# Designing a minibinder against a replication-associated protein

The target is a replication-associated protein ORF2/G2P domain-containing protein from Gammaproteobacteria.

Target sequence, possibly a single domain: MSLAESDEQLCQLLTTQFNQSGVRLQSQAYADLLRRSSWQQFWTLTFRPTNSGSNGSMHPEAADKAFRFFVSSINRSLYGRVWSKRSHCGIQWARGQEWHRDGRLHFHAVVAAPDEDINRLMSRYEWHEFWYREFGRNRIEAPRSQMDITGYVSKYVSKGGEVDVSRNFGAWVPPKIDYSPRPEQGALITGDSGK

Starting binder sequence: MRKFKFDPDAPVSPLSDFDQVVVDVAVEAILEFLEKYRDRYDPKNLDLIGQAVETYLEVVGFSNPGPKSPRYKNVANNIYQEVLRRLR

The two are predicted to dock like this:
Amino acid sequence: MSLAESDEQLCQLLTTQFNQSGVRLQSQAYADLLRRSSWQQFWTLTFRPTNSGSNGSMHPEAADKAFRFFVSSINRSLYGRVWSKRSHCGIQWARGQEWHRDGRLHFHAVVAAPDEDINRLMSRYEWHEFWYREFGRNRIEAPRSQMDITGYVSKYVSKGGEVDVSRNFGAWVPPKIDYSPRPEQGALITGDSGK
Amino acid sequence: MRKFKFDPDAPVSPLSDFDQVVVDVAVEAILEFLEKYRDRYDPKNLDLIGQAVETYLEVVGFSNPGPKSPRYKNVANNIYQEVLRRLR
């Protein structure tokens, strides 16, 4: 057996073992960390194919830029042009990414604003329409309970093991909010205009 | 060939609580591998440890922003140094 073949066997053993337990344990550890926060919104953000000669899928780097543009646009609306110099540095978010079966990238995020419930500060309808116009279908939802947050984080945000967070994550504690459900809110907030 | 060269004498830098999650889980997963295969691989082999760190980070998807980023380098070094400390 050559040295290259021995190194390849080692890489395969490591990959197999880490896939079997490492991803699951890391996903659980992230879920435990994130569920301790008081998240105020869930974002499901998707990208439509383009007709401009693109193959219909966004590159991960372009998708990341779209997400950060969305966050920056919200922050500018809520806190002004120099929002990044405010002591809170804008909203906090934790984002997971997922590749759908058709090769399209999906983002799932949990979001919180400083000092007040983001749902009182922003129109979910307006920002749903913003993402829809710019990038594609989406949902912006409010949690109905802490259990709802725990479920969303573990099922969607931390599921793949890779999670990204805003630079200000942990810099302040989001306020506790009232999770009371509101009638008809889901119908007004969904980004899916078709089925 | 490994994408990142580890220095066993490199100092560690502080991590965010979020990046510490990656380090803590990675260290335990690597130590578990080294114990399981101690009859086949020398657990103190520095090249083996380096390969394990890189493979773990690739498997869990920490390769974005990639091996050249300061965040990746700091996380990778923290894993490497803690594995070495635990093996002493």

All structures and binding outcomes here are computed predictions, not measurements.

## The binder's first and second helices

Trial 1 makes the swap V60T in the starting design, which is our baseline, meaning the best design so far. Binder Val60, in helix 2, rests against target Val23 and Gln26. The calculation is indifferent to the swap, and the baseline stays. Thr60 keeps both contacts, probably because threonine has nearly the same branched shape as valine.

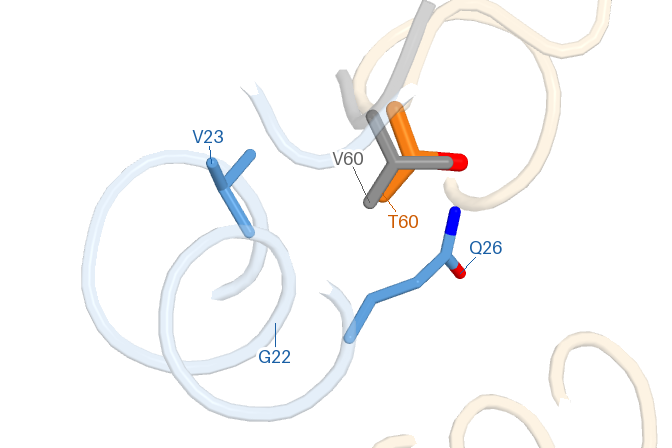
V60T near target Gly22, Val23 and Gln26, with the old side chain gray, the new one orange and target residues blue. These views use one predicted model apiece and draw its polar contacts as dashes; some don't hold up in repeat predictions, and the text doesn't count them.

Trial 2 is F18Y+V25F+V59I. In helix 1, binder Phe18 sits among target Tyr30, Leu33, Val163, Val165 and Phe169, and binder Val25 meets target Leu25 and Gln26. In helix 2, Val59 touches target Thr15, Phe18 and Asn19. The calculation disfavors the set. Tyr18 trades target Val163 and Val165 for Gly170, Phe25 takes over target Ala29 from binder Val21, and Ile59 loses target Asn19. All three side chains grow, so crowding is plausible, though no single swap can be blamed.

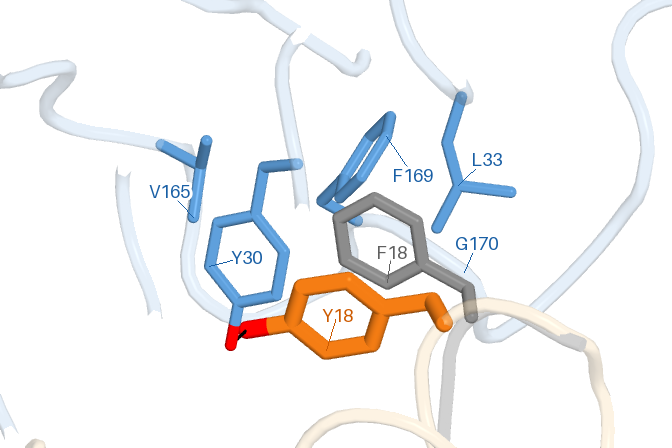
F18Y near target Tyr30, Leu33, Val165, Phe169 and Gly170, with the old binder overlaid on the new pose.

Trial 3 applies I30V+E32D+K36R to helix 1. Binder Ile30 contacts target Phe18, while binder Glu32 and Lys36 only graze target Gln17. The result is level with the baseline, and the swaps are dropped. Val30 hardly reaches target Phe18, and the other two remain peripheral. These conservative swaps may alter too little of the interface to matter.

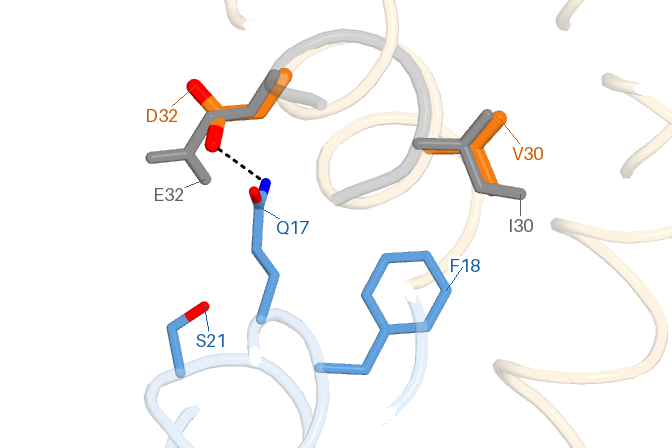
I30V+E32D beside target Gln17, Phe18 and Ser21.

Trial 4, F18Y+A52I, changes the binder ring beside target Tyr30 and Val165, along with binder Ala52, which faces target Leu14 from helix 2. This pair is disfavored. Tyr18 hydrogen-bonds to target Tyr30 but again leaves Val163 and Val165. Ile52 still meets target Leu14, while binder Ile30 and Thr55 lose target Phe18. Both tyrosine designs give up the same strand contacts, suggesting a poor fit for the added hydroxyl, although neither tests it alone.

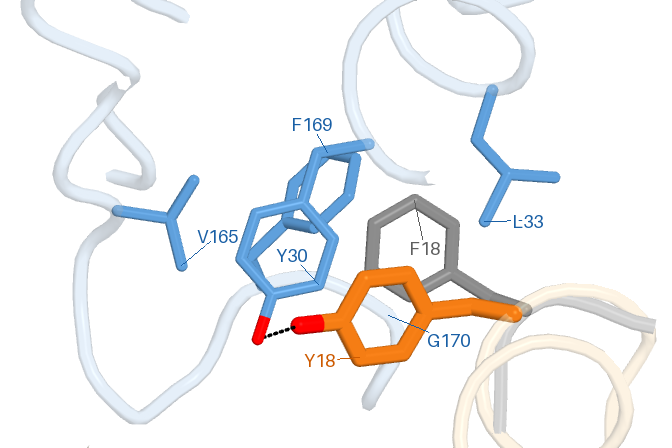
F18Y with target Tyr30, Leu33, Val165, Phe169 and Gly170, the old binder superimposed on the new pose.

Trial 5 tests V21I+V25Q. These helix 1 valines lie a turn apart, Val21 against target Ala29 and Tyr30, and Val25 against target Leu25 and Gln26. The calculation favors the baseline over the variant. Ile21 adds target Leu33, but Gln25 loses target Gln26. A flexible polar side chain may be a poor substitute for compact valine, or the extra bulk at position 21 may be costly.

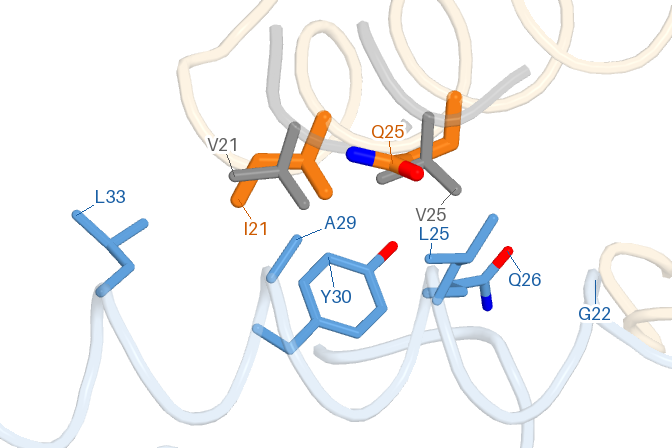
V21I+V25Q facing target Leu25, Gln26, Ala29, Tyr30 and Leu33.

## The target's strands and neighboring helices

Trial 6 is F18A+A29S+N64R. Binder Phe18 occupies the hydrophobic patch around target Tyr30 and Val165, binder Ala29 touches target Phe18, and binder loop residue Asn64 brushes target Glu162. The combination is favored by the calculation, and all three swaps enter the baseline.

Ala18 lies against the target strand at Val163, Asp164 and Val165, and neighboring binder Asp17 gains target Leu33. Ser29 keeps target Phe18 and adds a backbone hydrogen bond with target Gln17. Arg64 contacts target Glu162, though close to the positive charge of target Arg95. Removing the ring may let helix 1 settle more comfortably, but the new polar contacts could also be responsible.

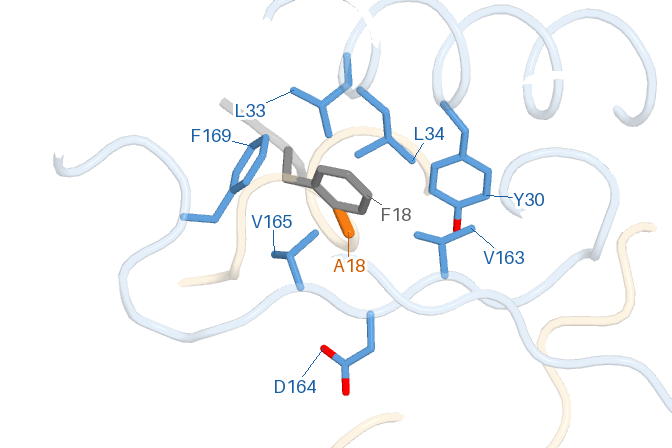
F18A among target Tyr30, Leu33, Val163, Asp164, Val165 and Phe169.

Trial 7 brings E32D+L48H+Y56F. Binder Glu32 skims target Gln17. In helix 2, Leu48 meets target Leu10, and Tyr56 leans on target Phe18 while hydrogen-bonding to target Gln26. Neither favored nor disfavored, the set is left behind. His48 and Phe56 preserve the nonpolar contacts, but the hydrogen bonds from binder positions 56 and 29 vanish. Covering the target's hydrophobic surface may count for more than these bonds.

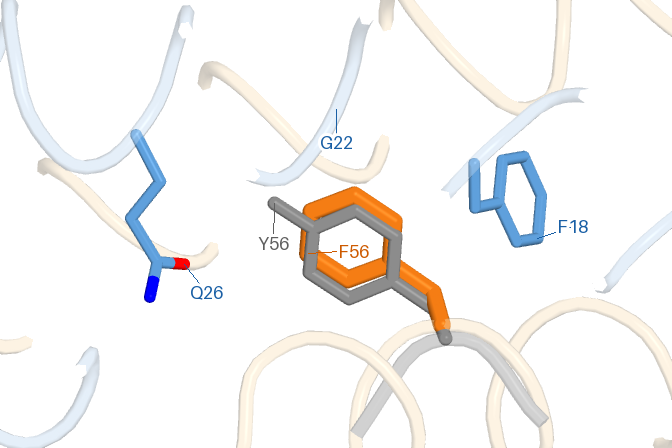
Y56F next to target Phe18, Gly22 and Gln26.

Trial 8 is V59S+R71Y. Binder Val59 covers target Thr15, Phe18 and Asn19. Binder Arg71, in helix 3, forms a salt bridge with target Glu162, bonds to the backbone of target Val163 and touches Asp164. The calculation shows no real preference, so the baseline holds. Ser59 loses target Thr15, and Tyr71 finds no lasting partner. Relief of repulsion from target Arg95, or new contacts such as binder Gln51 with target Cys11, may offset the losses.

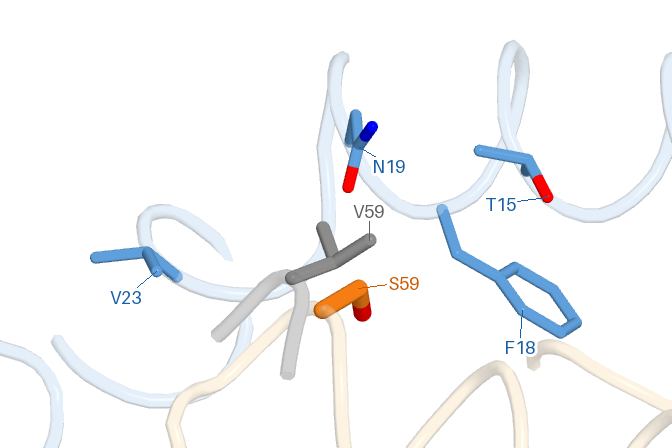
V59S beside target Thr15, Phe18, Asn19 and Val23.

Trial 9, A18G, removes the binder methyl group beside target Val163, Asp164 and Val165. The swap is disfavored. Gly18 makes a backbone hydrogen bond with target Tyr30, but the strand contacts disappear, and binder Asp17 loses target Leu33. Alanine probably supplies useful packing, and it also tends to support a helix better than glycine does.

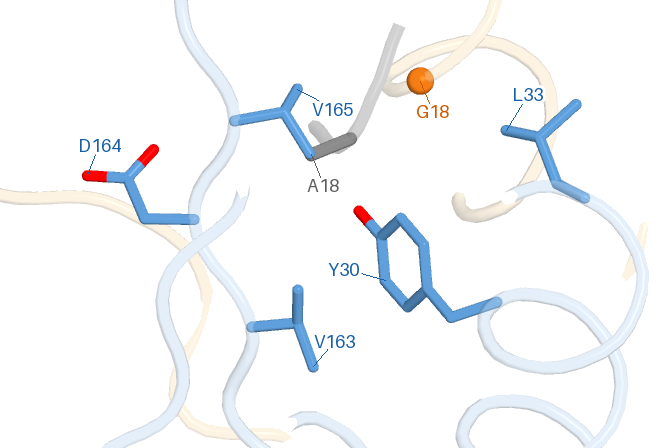
A18G with target Tyr30, Leu33, Val163, Asp164 and Val165.

## The helical face of the target

Trial 10 makes V25N+Y37L in helix 1, where Val25 contacts target Leu25 and Gln26, and Tyr37 lies on target Leu13. The calculation strongly disfavors the pair. Asn25 loses target Leu25, Leu37 scarcely reaches target Leu13, and binder Ser29 loses its hydrogen bond. The likely cost is thinner hydrophobic contact at two separate points on the helix, with each swap's share unknown.

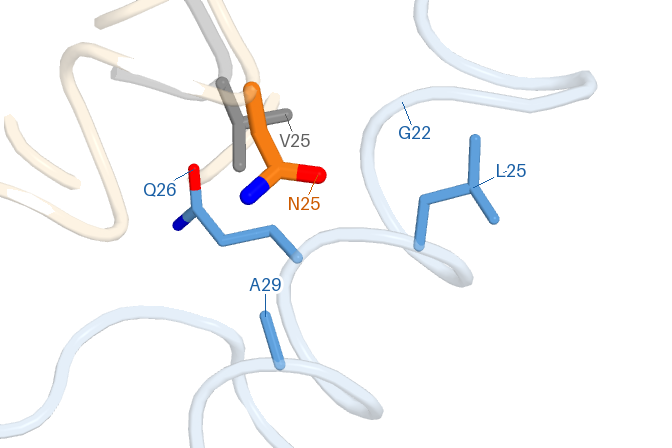
V25N opposite target Gly22, Leu25, Gln26 and Ala29.

Trial 11 is D17P+Q51I. Binder Asp17, early in helix 1, touches target Leu33 and Phe169, while Gln51 in helix 2 only skirts target Leu10 and Leu14. This pair is favored and joins the baseline. Pro17 keeps target Phe169, Ile51 makes fuller contact with target Leu10, and binder Ala18 gains a backbone hydrogen bond with target Tyr30. Each swap replaces a polar group beside hydrophobic target residues, so either may help. Proline is also often well accommodated at the start of a helix.

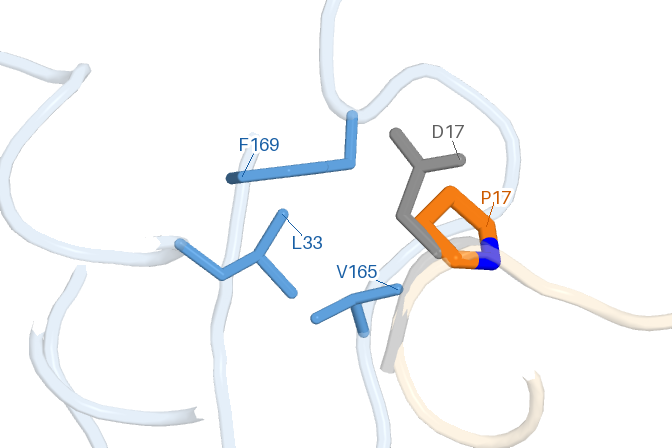
D17P near target Leu33, Val165 and Phe169.

Trial 12 tests V21F+K36Q. Binder Val21 now nestles among target Ala29, Tyr30 and Leu33, whereas binder Lys36 has only a glancing contact with target Gln17. The variant is disfavored by a wide margin. Phe21 loses target Tyr30, binder Pro17 loses target Phe169, and the hydrogen bonds at binder Ala18 and Ser29 both go. Since Gln36 stays peripheral, the likelier explanation is a large ring wedging helix 1 out of place.

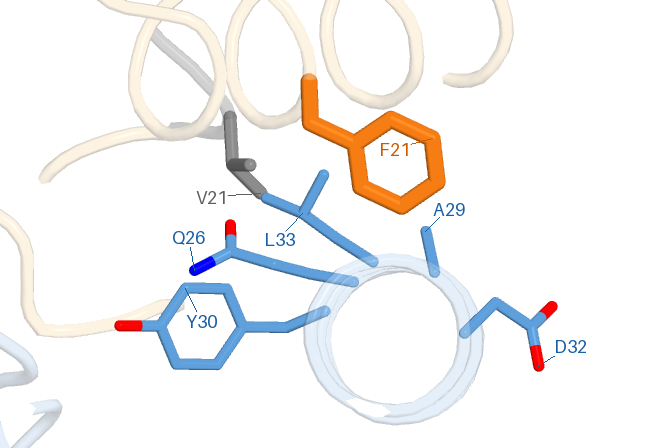
V21F against target Gln26, Ala29, Tyr30, Asp32 and Leu33.

## Helix 2 and the adjoining loop

Trial 13 is Y56V+G61P. Binder Tyr56 contacts target Phe18 and hydrogen-bonds to target Gln26, and binder Gly61, in the loop, lightly touches target Gly161 and Glu162. The calculation disfavors these swaps. Pro61 reaches target Phe18, Val23, Gln26, Gly161 and Glu162, and Val56 meets target Leu14 and Phe18 but lacks tyrosine's hydrogen bond. Meanwhile, binder Val21 loses target Ala29 and Leu33, and binder Ile30 loses target Phe18. The local gains may come at the expense of helix 1's fit.

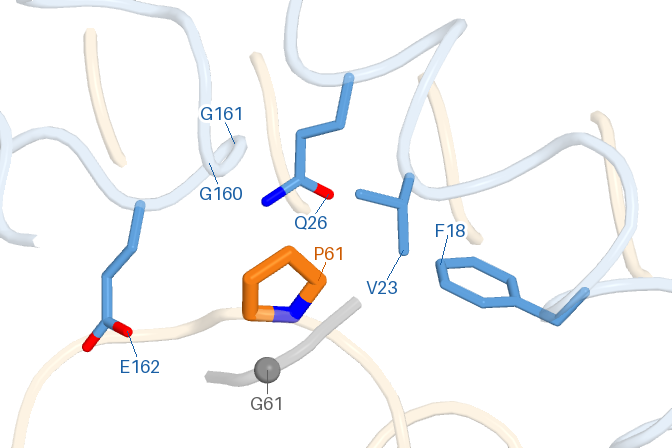
G61P among target Phe18, Val23, Gln26, Gly161 and Glu162.

Trial 14 makes the single swap P65I, at a binder loop position resting on target Glu162. It is favored by the calculation and carried forward. Ile65 has the same partner, while binder Val22 gains target Tyr30, and binder Ala18 loses its hydrogen bond and its contact with target Asp164. The contacts do not clearly explain the result. Releasing proline's backbone constraint may let the loop adjust.

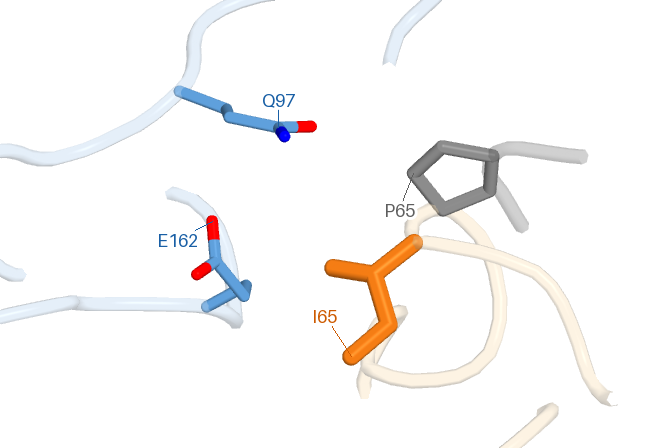
P65I by target Gln97 and Glu162, with the old binder overlaid on the new pose.

Trial 15 is V59N+R64I. Binder Val59 touches target Thr15, Phe18 and Asn19, and binder Arg64 now lies against target Trp99. The pair comes out disfavored. Asn59 hydrogen-bonds to target Thr15 but gives up the other two partners, and Ile64 trades target Trp99 for Pro60 and Gln97. Serine at position 59 keeps target Phe18 and is tolerated in trial 8, so losing contact with either aromatic ring is a likelier cause than polarity alone.

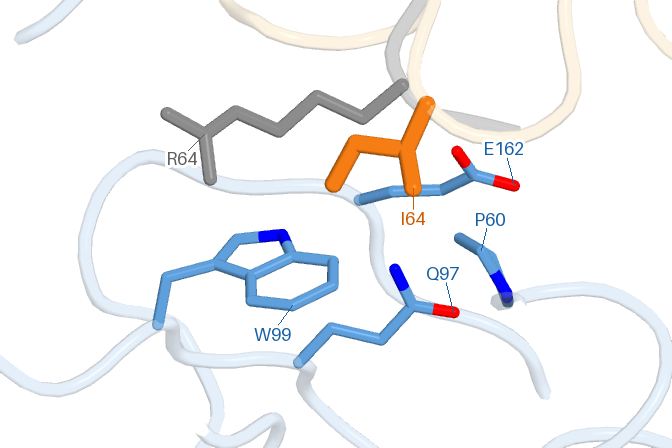
R64I near target Pro60, Gln97, Trp99 and Glu162.

Trial 16, V60N, returns to the binder valine against target Val23 and Gln26. The calculation disfavors the swap. Asn60 retains only target Val23. Because polar threonine is tolerated here, the position seems to depend on a compact, beta-branched shape more than on strict hydrophobicity.

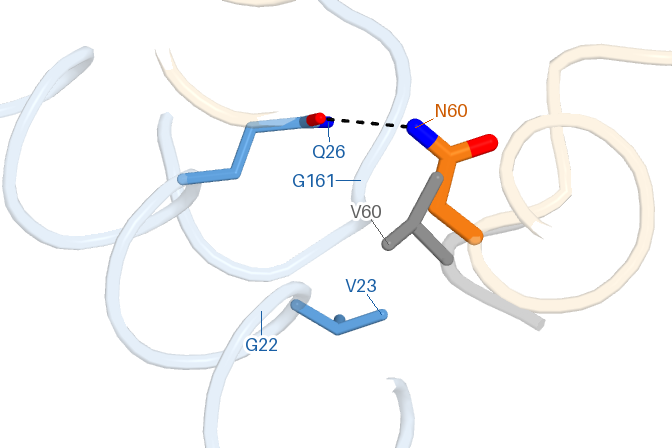
V60N beside target Gly22, Val23, Gln26 and Gly161.

## The whole interface

The best design carries D17P+F18A+A29S+Q51I+N64R+P65I. The calculation strongly favors it over the start, and its interface is predicted with confidence.

Its sequence: MRKFKFDPDAPVSPLSPADQVVVDVAVESILEFLEKYRDRYDPKNLDLIGIAVETYLEVVGFSRIGPKSPRYKNVANNIYQEVLRRLR

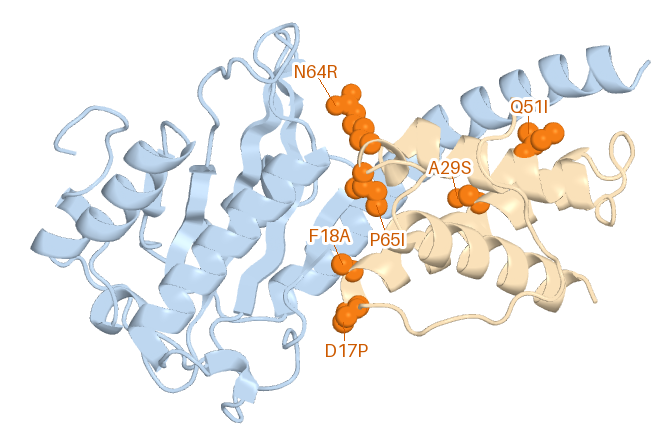
The final complex, with the target pale blue, the binder pale orange and side chains that differ from the start as orange spheres.

The predictions favor a closely fitted, mostly hydrophobic face against the target's helices. Binder Phe33, Tyr37, Tyr41, Leu48, Ile51 and Ala52 cover the patch formed by target Leu10, Leu13 and Leu14. Binder Ser29, Ile30, Thr55, Tyr56 and Val59 surround target Phe18. Some of these positions, including Phe33, are never varied, so their importance is inferred from contacts alone.

Toward target Tyr30 and the nearby strand, the favored binder side chains are compact: proline at 17, alanine at 18, valine at 21 and 25, and valine or threonine at 60. In the loop, isoleucine is favored over proline at 65, the only gain traced to a single swap. Binder Arg64 meets target Trp99, and binder Arg71 pairs with target Glu162 and Asp164, although Arg71 appears replaceable.

The predictions disfavor glycine at binder position 18 and asparagine at 60. With less certainty, because other swaps accompany them, they also argue against tyrosine at 18, larger residues at 21, bulky or polar residues at 25, and shortening Tyr37 to leucine. Across these trials, they tend to favor keeping both helices well seated over adding a hydrogen bond or local contact that disturbs the fit.